The starting design is an antibody Fv modelled against the sigma factor-binding protein Crl from Vibrio vulnificus. Its heavy chain lies along a target helix, while its light chain meets a strand and the loop that follows.

Target sequence: MSEVTNNPTHNRLLAKLRAMGPYLRDPQSKEGLYYFDCLSVCIDDRKSPELREFWGWWMELEATEGGFTANYHIGKYDVEGNWLDLAIPKNALEEVNKTQNCFHLKLVKTLEENFQLSVAYHEQSVEFV

Starting design: VH: QVQLQESGPGLVKPSETLSLTCTVSGFSIDNFLWHWVRQAPGKGLEWLGVIDSEEDSVYNTPFTSRLTISVDTSKNQFSLKLSSVTAADTAVYYCARELVGLTGHWGQGTLVTVSS VL: EIVLTQSPDFQSVTPKEKVTITCRASQSIDSNLHWYQQKPDQSPKLLIKHASRLASGIPSRFSGSGSGTDFTLTINSLEAEDAATYYCQQINSGRATFGQGTKLEIK

Computed backbone of the complex, before any changes:
């Protein structure tokens, strides 16, 4: 009850975020700003793993008073490990939407259930259909 | 074209379970978040809950003990069950599609009356 | 929990007048406030997204403004077809909240 400054330490937060699945990018994350991505659709899975590219999303989770804002982007993960803001083909966009929506509900439940912290979409989050 | 259609019994007896289905056409149910919202006659909109295609869900707090939302991806449908209903649960029930925080597509709604 | 409070509850208006409806959030929601129109016996229809962005197909006489806790929906030169109930709405942590509604009637 009296543990009222309910902001988790960076390490406690990371532990819960890692447990959600393979989305968190620890090296790009720091206290107050956490990076996630998802390689939703392999463009050509006949290539060897180091040559594969993916359609997907990445997200910047920024701390705010009492919670976080989630800023989603979509595009292509290239062979050099860079995310490119590119239009996604319709057939790939469906899987990108699915992985992003499922991740988002996991995220909001994880933060609310463990830390009573809220999540809102950043106003600049990409609306994709 | 995306269409959402609510279906289910229009009359439910008190203490029984209200059961509704939303049938989705034009898009795979896998690709979005899906809400149930209701509106008692002459009253405002009341949010009930949201679900994803993996059946993770968030329910409005007063309903957590009575409400179950589920998904049947093979039929492209999601459903609502509300147990132990009373006359206060009489309302038009809407299903709605969410994309990135916006509910831009709604069903036409179906009236459910709770009466002996 | 975020509470949205609209004002007024009801307004009787004359065609061609400017109408203003307000929505106040119990805590800051930045620009994450959306407006819906619901005509009698119809489902809600998205009008304004993110406080000020007009939804597709919505006439330009509708506009929205505000951020933080105070938001305004404006209808310039009201038309008879705008008689409806208007709701503000937000989603936070997956949970949607609606204002109580503002009913507009035409004199």
């Amino acid at each position: 009850m009296s543990e009222v400054t309910n902001n988790p330490t960076h390490n406690r937060l990371l532990a819960k975020l890692r447990a959600m699945g393979p989305y968190l990018r620890d090296p790009q994350s720091k206290e107050g700003l956490y990076y996630f991505d998802c390689l939703s659709v392999c463009i050509d899975d006949r290539k060897s793993p180091e040559l594969r590219e993916f359609w997907g999303w990445w997200m910047e989770l920024e701390a705010t008073e009492g919670g976080f804002t989630a800023n989603y982007h979509i595009g292509k993960y290239d062979v050099e490990g860079n995310w490119l803001d590119l239009a996604i083909p319709k057939n790939a966009l469906e899987e990108v939407n699915k992985t992003q929506n499922c991740f988002h509900l996991k995220l909001v439940k994880t933060l609310e259930e463990n830390f009573q912290l809220s999540v809102a979409y950043h106003e600049q989050s990409v609306e994709f259909v | 074209q995306v269409q959402l259609q609510e279906s289910g019994p229009g009359l439910v007896k008190p203490s029984e379970t209200l059961s509704l289905t939303c049938t989705v056409s034009g898009f795979s149910i896998d690709n979005f978040l899906w809400h149930w919202v209701r509106q008692a006659p002459g009253k405002g909109l009341e949010w009930l809950g949201v679900i994803d295609s993996e059946e993770d869900s968030v329910y409005n707090t007063p309903f957590t003990s009575r409400l179950t939302i589920s998904v049947d991806t093979s039929k492209n449908q999601f459903s609502l069950k509300l147990s132990s209903v009373t006359a206060a649960d009489t309302a038009v029930y809407y299903c709605a599609r969410e994309l990135v925080g916006l509910t831009g597509h709604w069903g036409q709604g179906t009236l459910v009356t709770v009466s002996s | 929990e975020i509470v949205l409070t609209q004002s007024p509850d009801f307004q009787s208006v004359t065609p061609k007048e400017k109408v203003t409806i307000t929505c106040r959030a119990s805590q800051s929601i930045d620009s994450n406030l959306h407006w819906y129109q619901q005509k009698p016996d119809q489902s809600p229809k998205l009008l304004i997204k993110h406080a000020s962005r007009l939804a597709s197909g919505i006439p330009s006489r509708f506009s929205g403004s505000g951020s933080g806790t105070d938001f305004t929906l404006t209808i310039n030169s009201l038309e008879a077809e705008d008689a409806a109930t208007y709701y503000c709405q937000q989603i936070n942590s997956g949970r949607a909240t609606f204002g109580q509604g503002t009913k507009l009637e035409i004199k």

Binder residues carry H: or L: for the heavy or light chain, and residues without a prefix are the target's. Numbering runs sequentially along each chain, not by an antibody scheme.

CDR-H1 and CDR-H2 follow the helix from Glu94 to Lys109, and CDR-H3 rests against Tyr121, Glu127 and Phe128. The light chain hydrogen-bonds to the strand backbone and reaches the acidic Glu112, Glu123 and Glu127.

Each trial makes a replacement in the best design so far, called the parent. All structures and changes in binding are computed predictions, not measurements.

## Trial 1: L:S93W

Tryptophan replaces L:Ser93 in CDR-L3, which hydrogen-bonds to the backbone of Val119. Relative to the parent, L:S93W makes the predicted interaction far weaker. No reliable pose emerges, so the new contacts are uncertain. The indole may be too large for a position so close to the strand. Serine stays.

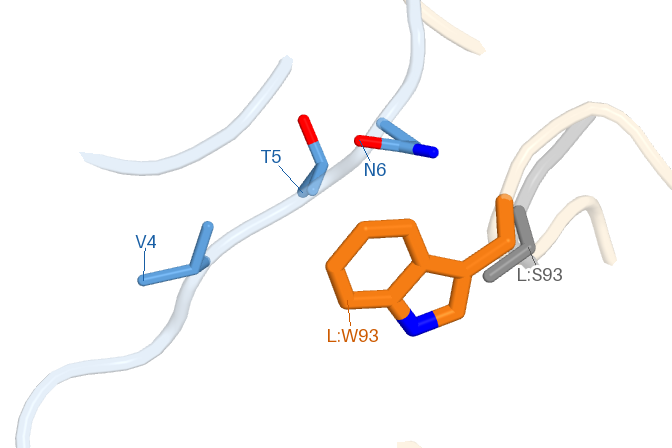
L:S93W near target Val4, Thr5 and Asn6, with the old binder laid onto the new pose, the old side chain gray, the new one orange and target residues blue. The close-ups each come from a single predicted structure, whose polar contacts are dashed; only those that persist from model to model count as bonds in the text.

## Trial 2: H:D30S

H:Asp30 in CDR-H1, which rests against Lys98, becomes serine. The predicted effect is favorable for binding, and H:D30S is carried forward. Serine touches the same lysine, so the contacts do not explain the gain. One possibility is that removing a negative charge near Glu94 eases repulsion.

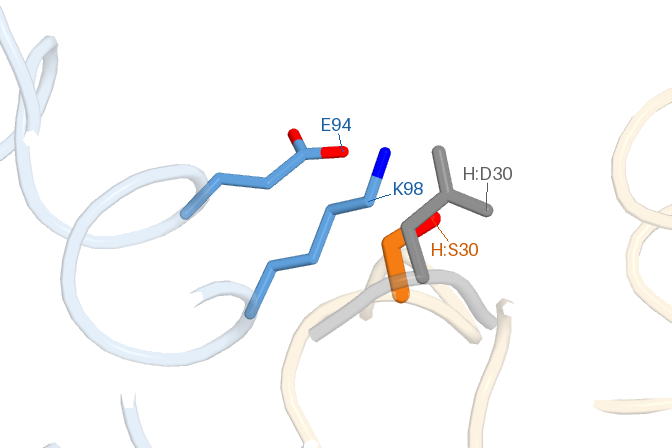
H:D30S beside target Glu94 and Lys98.

## Trial 3: L:R53N

In the current parent, L:Arg53 of CDR-L2 forms a salt bridge with Glu127. The L:R53N mutant is expected to bind much as the parent does. The shorter, neutral asparagine makes no lasting contact, which suggests that this bridge is dispensable. The parent keeps arginine.

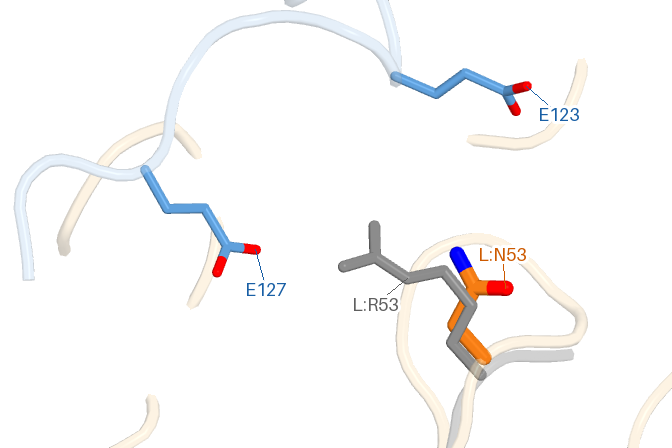
L:R53N with target Glu123 and Glu127.

## Trial 4: H:S57Y

Tyrosine replaces H:Ser57 in CDR-H2, whose backbone hydrogen-bonds to Lys109. The variant is predicted to bind worse and is dropped. Tyrosine only grazes Leu105 and Lys109, and the hydrogen bond disappears. H:Leu33 also loses Leu105 and H:Val58 loses Lys109, although CDR-H3 gains contact with Glu127. The ring probably disturbs how the heavy chain sits on the helix.

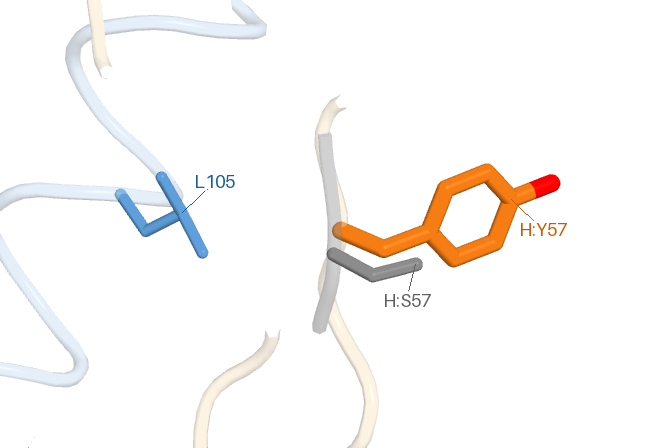
H:S57Y near target Leu105.

## Trial 5: H:D52S

H:Asp52 in CDR-H2 lies against Cys102 and Leu105 and is changed to serine. In the model, this replacement appears favorable to binding, and it joins the parent. Serine keeps both neighbors, while H:Val50 reaches Leu105, H:Val100 reaches Phe128, and H:Glu54 forms a salt bridge with Lys106. Burying a carboxylate against nonpolar residues is costly, so a small neutral side chain probably suits this patch better.

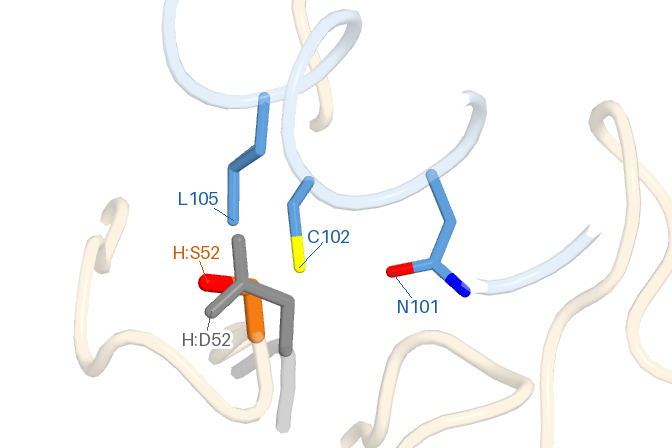
H:D52S with target Asn101, Cys102 and Leu105.

## Trial 6: L:N92L

Leucine replaces L:Asn92 in CDR-L3, which only brushes Ser118, Val119 and Ala120. The predicted interaction is neither stronger nor weaker than the parent's. Leucine settles against Ser118 and Ala120, but H:Val50 loses Leu105, perhaps offsetting the added packing. Asparagine stays.

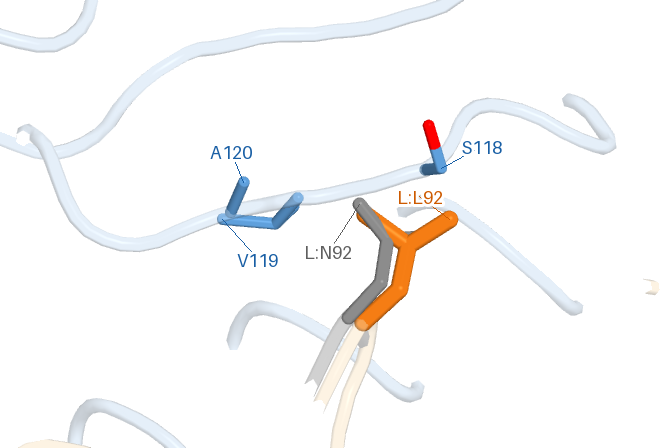
L:N92L beside target Ser118, Val119 and Ala120.

## Trial 7: H:E54M

H:Glu54 in CDR-H2, which touches Cys102 and pairs with Lys106, becomes methionine. The computed effect on binding is neutral, so glutamate remains. Methionine keeps the Cys102 contact without the salt bridge, and among other shifts H:Asp56 now touches Lys106. The bridge seems either minor or easily compensated.

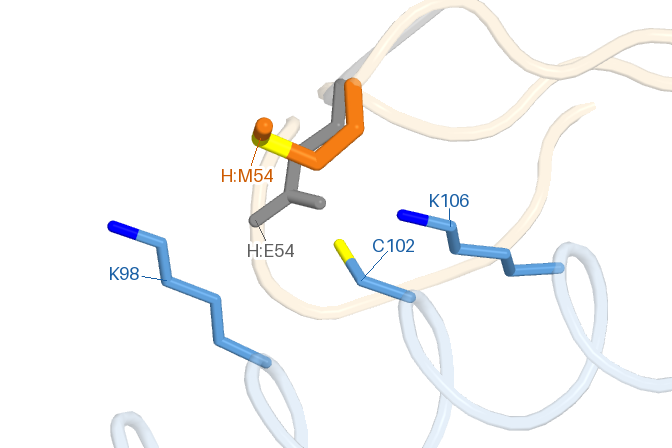
H:E54M with target Lys98, Cys102 and Lys106.

## Trial 8: L:S93N

Asparagine replaces L:Ser93, the partner of the Val119 backbone. The mutant is expected to bind less tightly than the parent and is set aside. Asparagine preserves the Val119 bonds, touches Val108 and Ser118, and hydrogen-bonds to Glu112, while L:Lys49 loses its bridge to Glu127. The contacts alone do not explain the decline, but fitting a larger polar group here may cost more than it returns.

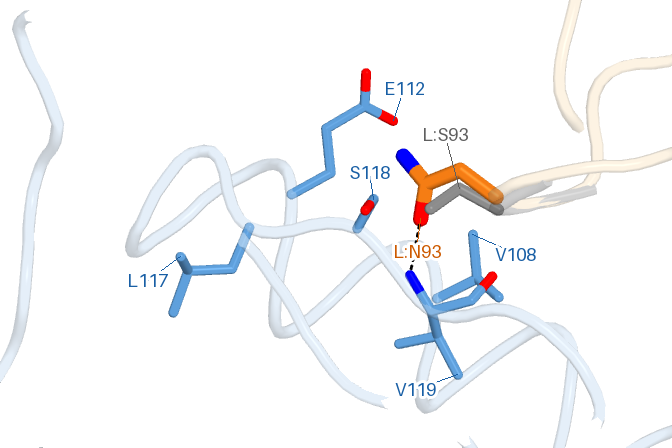
L:S93N among target Val108, Glu112, Leu117, Ser118 and Val119.

## Trial 9: H:S52M

H:Ser52, seated against Cys102 and Leu105, becomes methionine. The variant is predicted to bind far worse, and serine stays. The binder can no longer be placed with confidence. Although methionine is nonpolar like the patch, there is probably too little room for its long side chain.

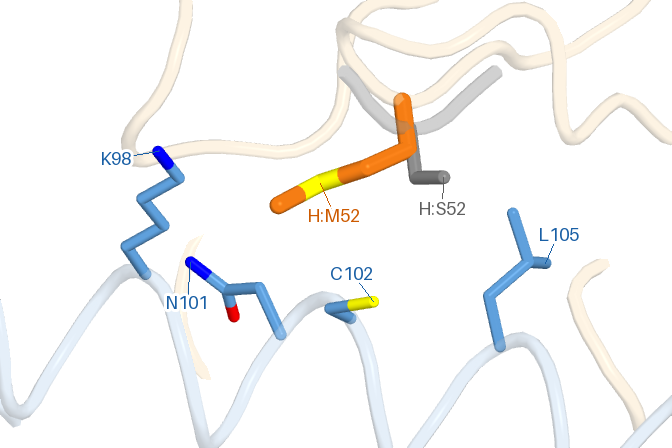
H:S52M with target Lys98, Asn101, Cys102 and Leu105.

## Trial 10: H:L99M

Methionine replaces H:Leu99 in CDR-H3, which touches Phe128 and Val129. Placed in the parent, it seems inconsequential for predicted binding and is not kept. Methionine holds on to Phe128 while H:Phe27 picks up Val129, amid other small exchanges. Either hydrophobic side chain appears to serve.

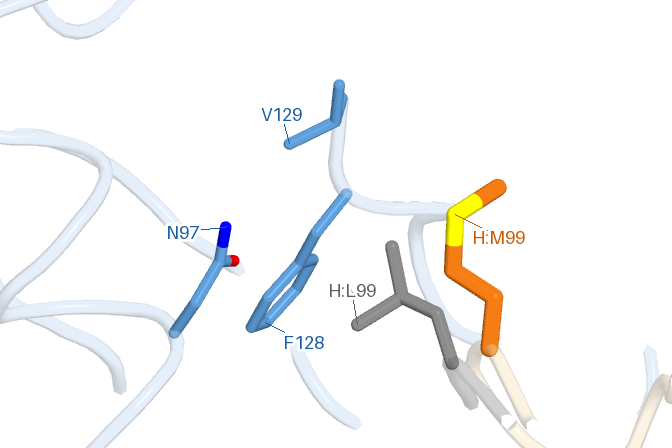
H:L99M near target Asn97, Phe128 and Val129.

## Trial 11: L:K49N

The framework residue L:Lys49, salt-bridged to Glu127, becomes asparagine. This leaves the modelled interaction about as strong as the parent's, and lysine stays. Asparagine has no stable contact with the target, while H:Leu99 now touches Glu127. As with L:Arg53, an individual bridge to this loop glutamate seems expendable.

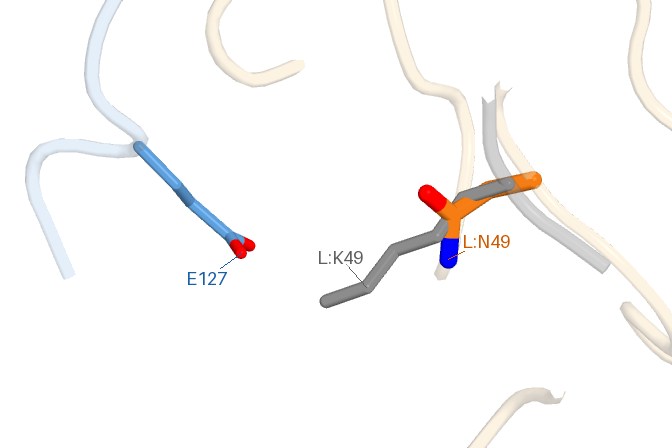
L:K49N with target Glu127.

## Trial 12: L:N92I

Isoleucine replaces L:Asn92, which skims the strand from Ser118 to Ala120. The predicted effect is neutral, and the parent stands. Isoleucine leans on Ala120 and CDR-L2 gains contact with Glu123, but CDR-H2 loses contacts along the helix. Again, a hydrophobic residue here seems to redistribute contacts without a net benefit.

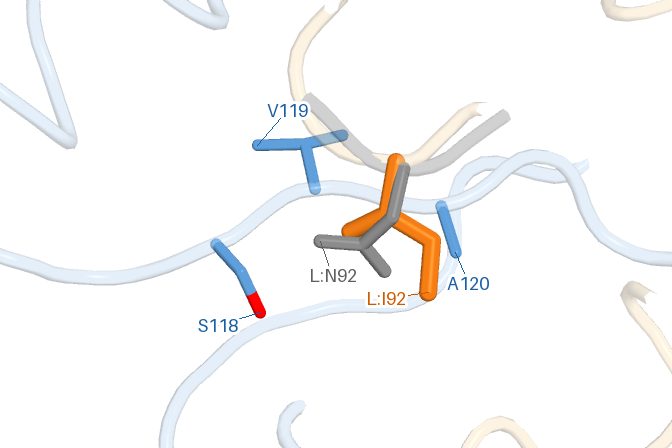
L:N92I beside target Ser118, Val119 and Ala120.

## Trial 13: H:S57T

H:Ser57, bonded through its backbone to Lys109, becomes threonine. The mutant is predicted to bind about as the parent does and is not adopted. Threonine preserves the hydrogen bond that tyrosine loses, which suggests that this position accepts a side chain small enough to leave the backbone in place.

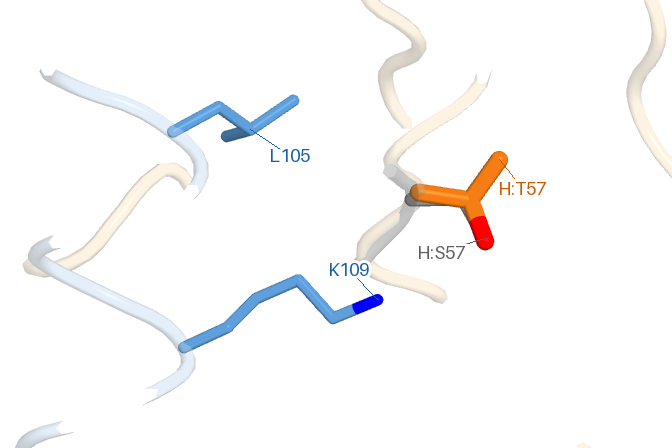
H:S57T with target Leu105 and Lys109.

## Trial 14: L:N92H

Histidine takes the place of L:Asn92 and its faint contact with the strand. The variant binds slightly worse in the prediction, so asparagine stays. Histidine hydrogen-bonds to Ser118 and touches Ala120, but H:Val50 loses Leu105, H:Glu54 its bridge to Lys106, and L:Ser31 its hydrogen bond to Glu123. These losses may narrowly outweigh the gains here and elsewhere.

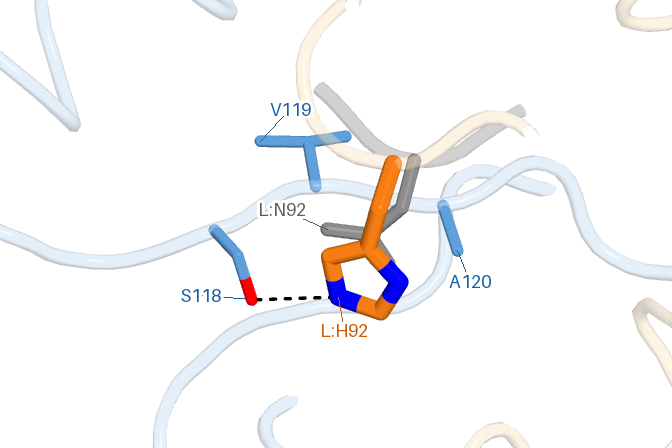
L:N92H beside target Ser118, Val119 and Ala120.

## Trial 15: L:S93W

Tryptophan again replaces L:Ser93 at the Val119 backbone, now in a parent carrying H:D30S/H:D52S. In this setting it appears strongly unfavorable to predicted binding and is rejected. This time there is a pose to inspect: tryptophan touches Leu117 and Ser118 and bonds to the Leu117 backbone, but the Val119 bonds are gone. Its bulk likely forces the loop out of its pairing with the strand.

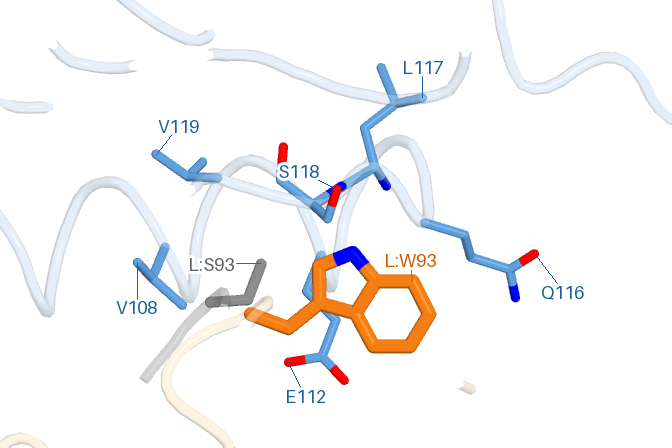
L:S93W among target Val108, Glu112 and Gln116 through Val119.

## Trial 16: L:S31H

L:Ser31 in CDR-L1, which touches and hydrogen-bonds to Glu123, becomes histidine. Relative to the parent, the computed interaction is essentially unchanged. Histidine reproduces serine's contacts, so a hydrogen-bond donor of either size seems adequate. Serine is retained.

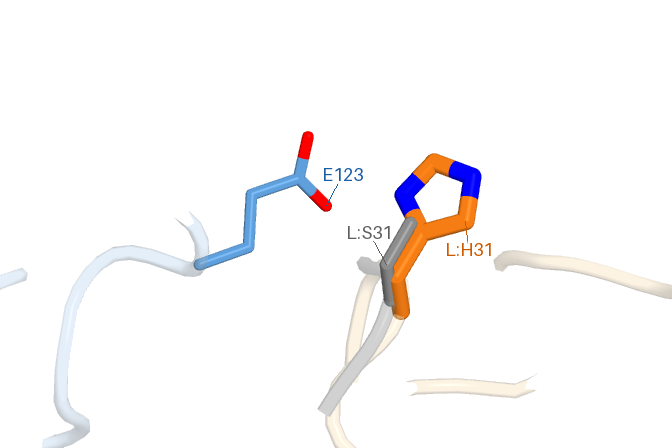
L:S31H with target Glu123.

## Trial 17: H:N31P

Proline replaces H:Asn31 in CDR-H1, which touches Glu94 and bonds through its backbone to Asn101. The expected effect on binding is neutral, and asparagine stays. Proline keeps these contacts and adds Asn97, while H:Ser30 loses Lys98. Since proline has no backbone NH, the surviving bond presumably uses its carbonyl.

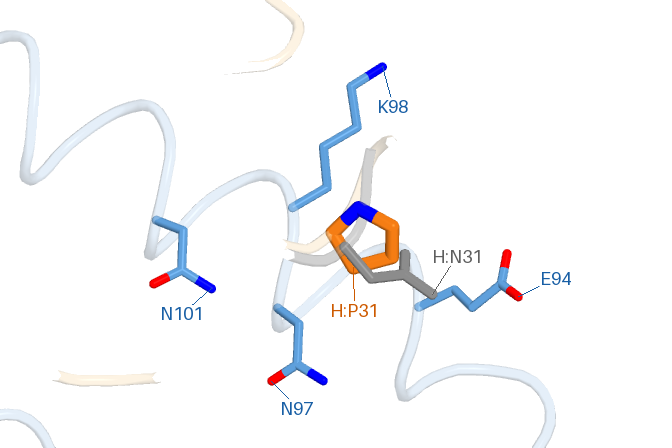
H:N31P with target Glu94, Asn97, Lys98 and Asn101.

## Trial 18: H:T103V

H:Thr103 in CDR-H3, which has no persistent target contact, becomes valine. The mutant is expected to bind slightly more tightly than the parent and is carried forward. Valine makes no lasting contact either, and H:Leu99 loses Val129, so the contacts offer no explanation. Exchanging a hydroxyl for a methyl group might subtly help the loop hold its shape.

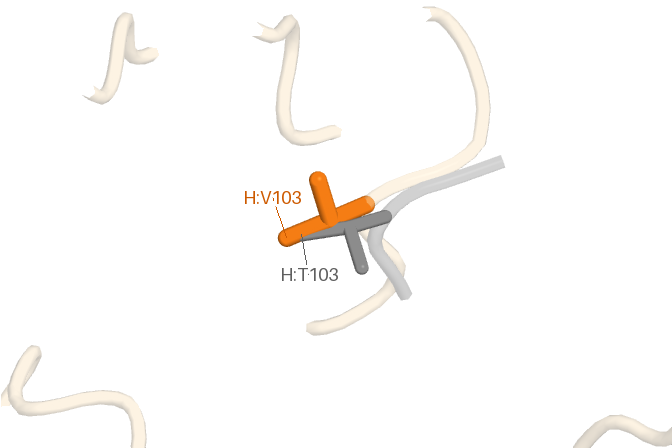
H:T103V, with no target residue close enough to be drawn.

## What this target wants

The best design overall carries H:D30S/H:D52S/H:T103V. It is predicted to bind far better than the starting design, with a confidently modelled interface.

Final design: VH: QVQLQESGPGLVKPSETLSLTCTVSGFSISNFLWHWVRQAPGKGLEWLGVISSEEDSVYNTPFTSRLTISVDTSKNQFSLKLSSVTAADTAVYYCARELVGLVGHWGQGTLVTVSS VL: EIVLTQSPDFQSVTPKEKVTITCRASQSIDSNLHWYQQKPDQSPKLLIKHASRLASGIPSRFSGSGSGTDFTLTINSLEAEDAATYYCQQINSGRATFGQGTKLEIK

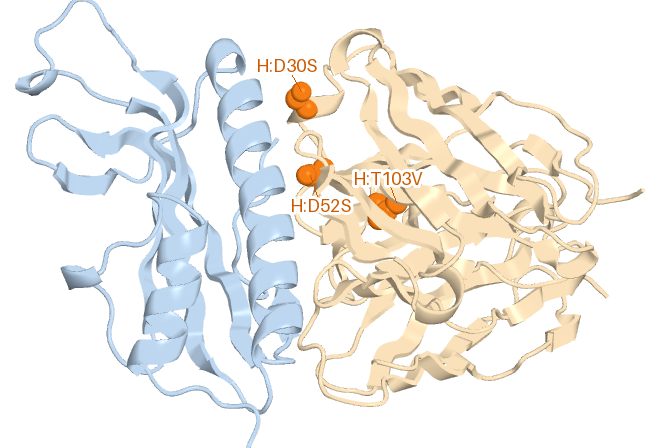
The final complex, with the target pale blue, the binder pale orange and the side chains of H:D30S/H:D52S/H:T103V as orange spheres.

The predictions favor small, neutral side chains where the binder comes closest to Crl. Serine is the best residue tried at H:52, facing the Cys102 and Leu105 patch, and at L:93, which pairs with the Val119 backbone. Serine or threonine at H:57 preserves the backbone bond to Lys109. Serine is also preferred to aspartate at H:30, and valine has a slight edge at H:103.

Around these positions, H:Leu33, H:Val50 and H:Val58 cover Leu105, while H:Leu99 and H:Val100 meet Phe128. H:Asp56 pairs with Lys109 and L:Arg95 with Glu112. Of this group only H:99 is varied, and it accepts methionine. The salt bridges of H:Glu54, L:Lys49 and L:Arg53 each look dispensable when removed singly, and larger residues at L:92 bring no predicted gain.

The modelled results argue against aspartate or methionine at H:52, tyrosine at H:57, and asparagine or especially tryptophan at L:93. They favor a close fit to the helix and strand, with backbone hydrogen bonds intact, over extra contacts gained through bulk.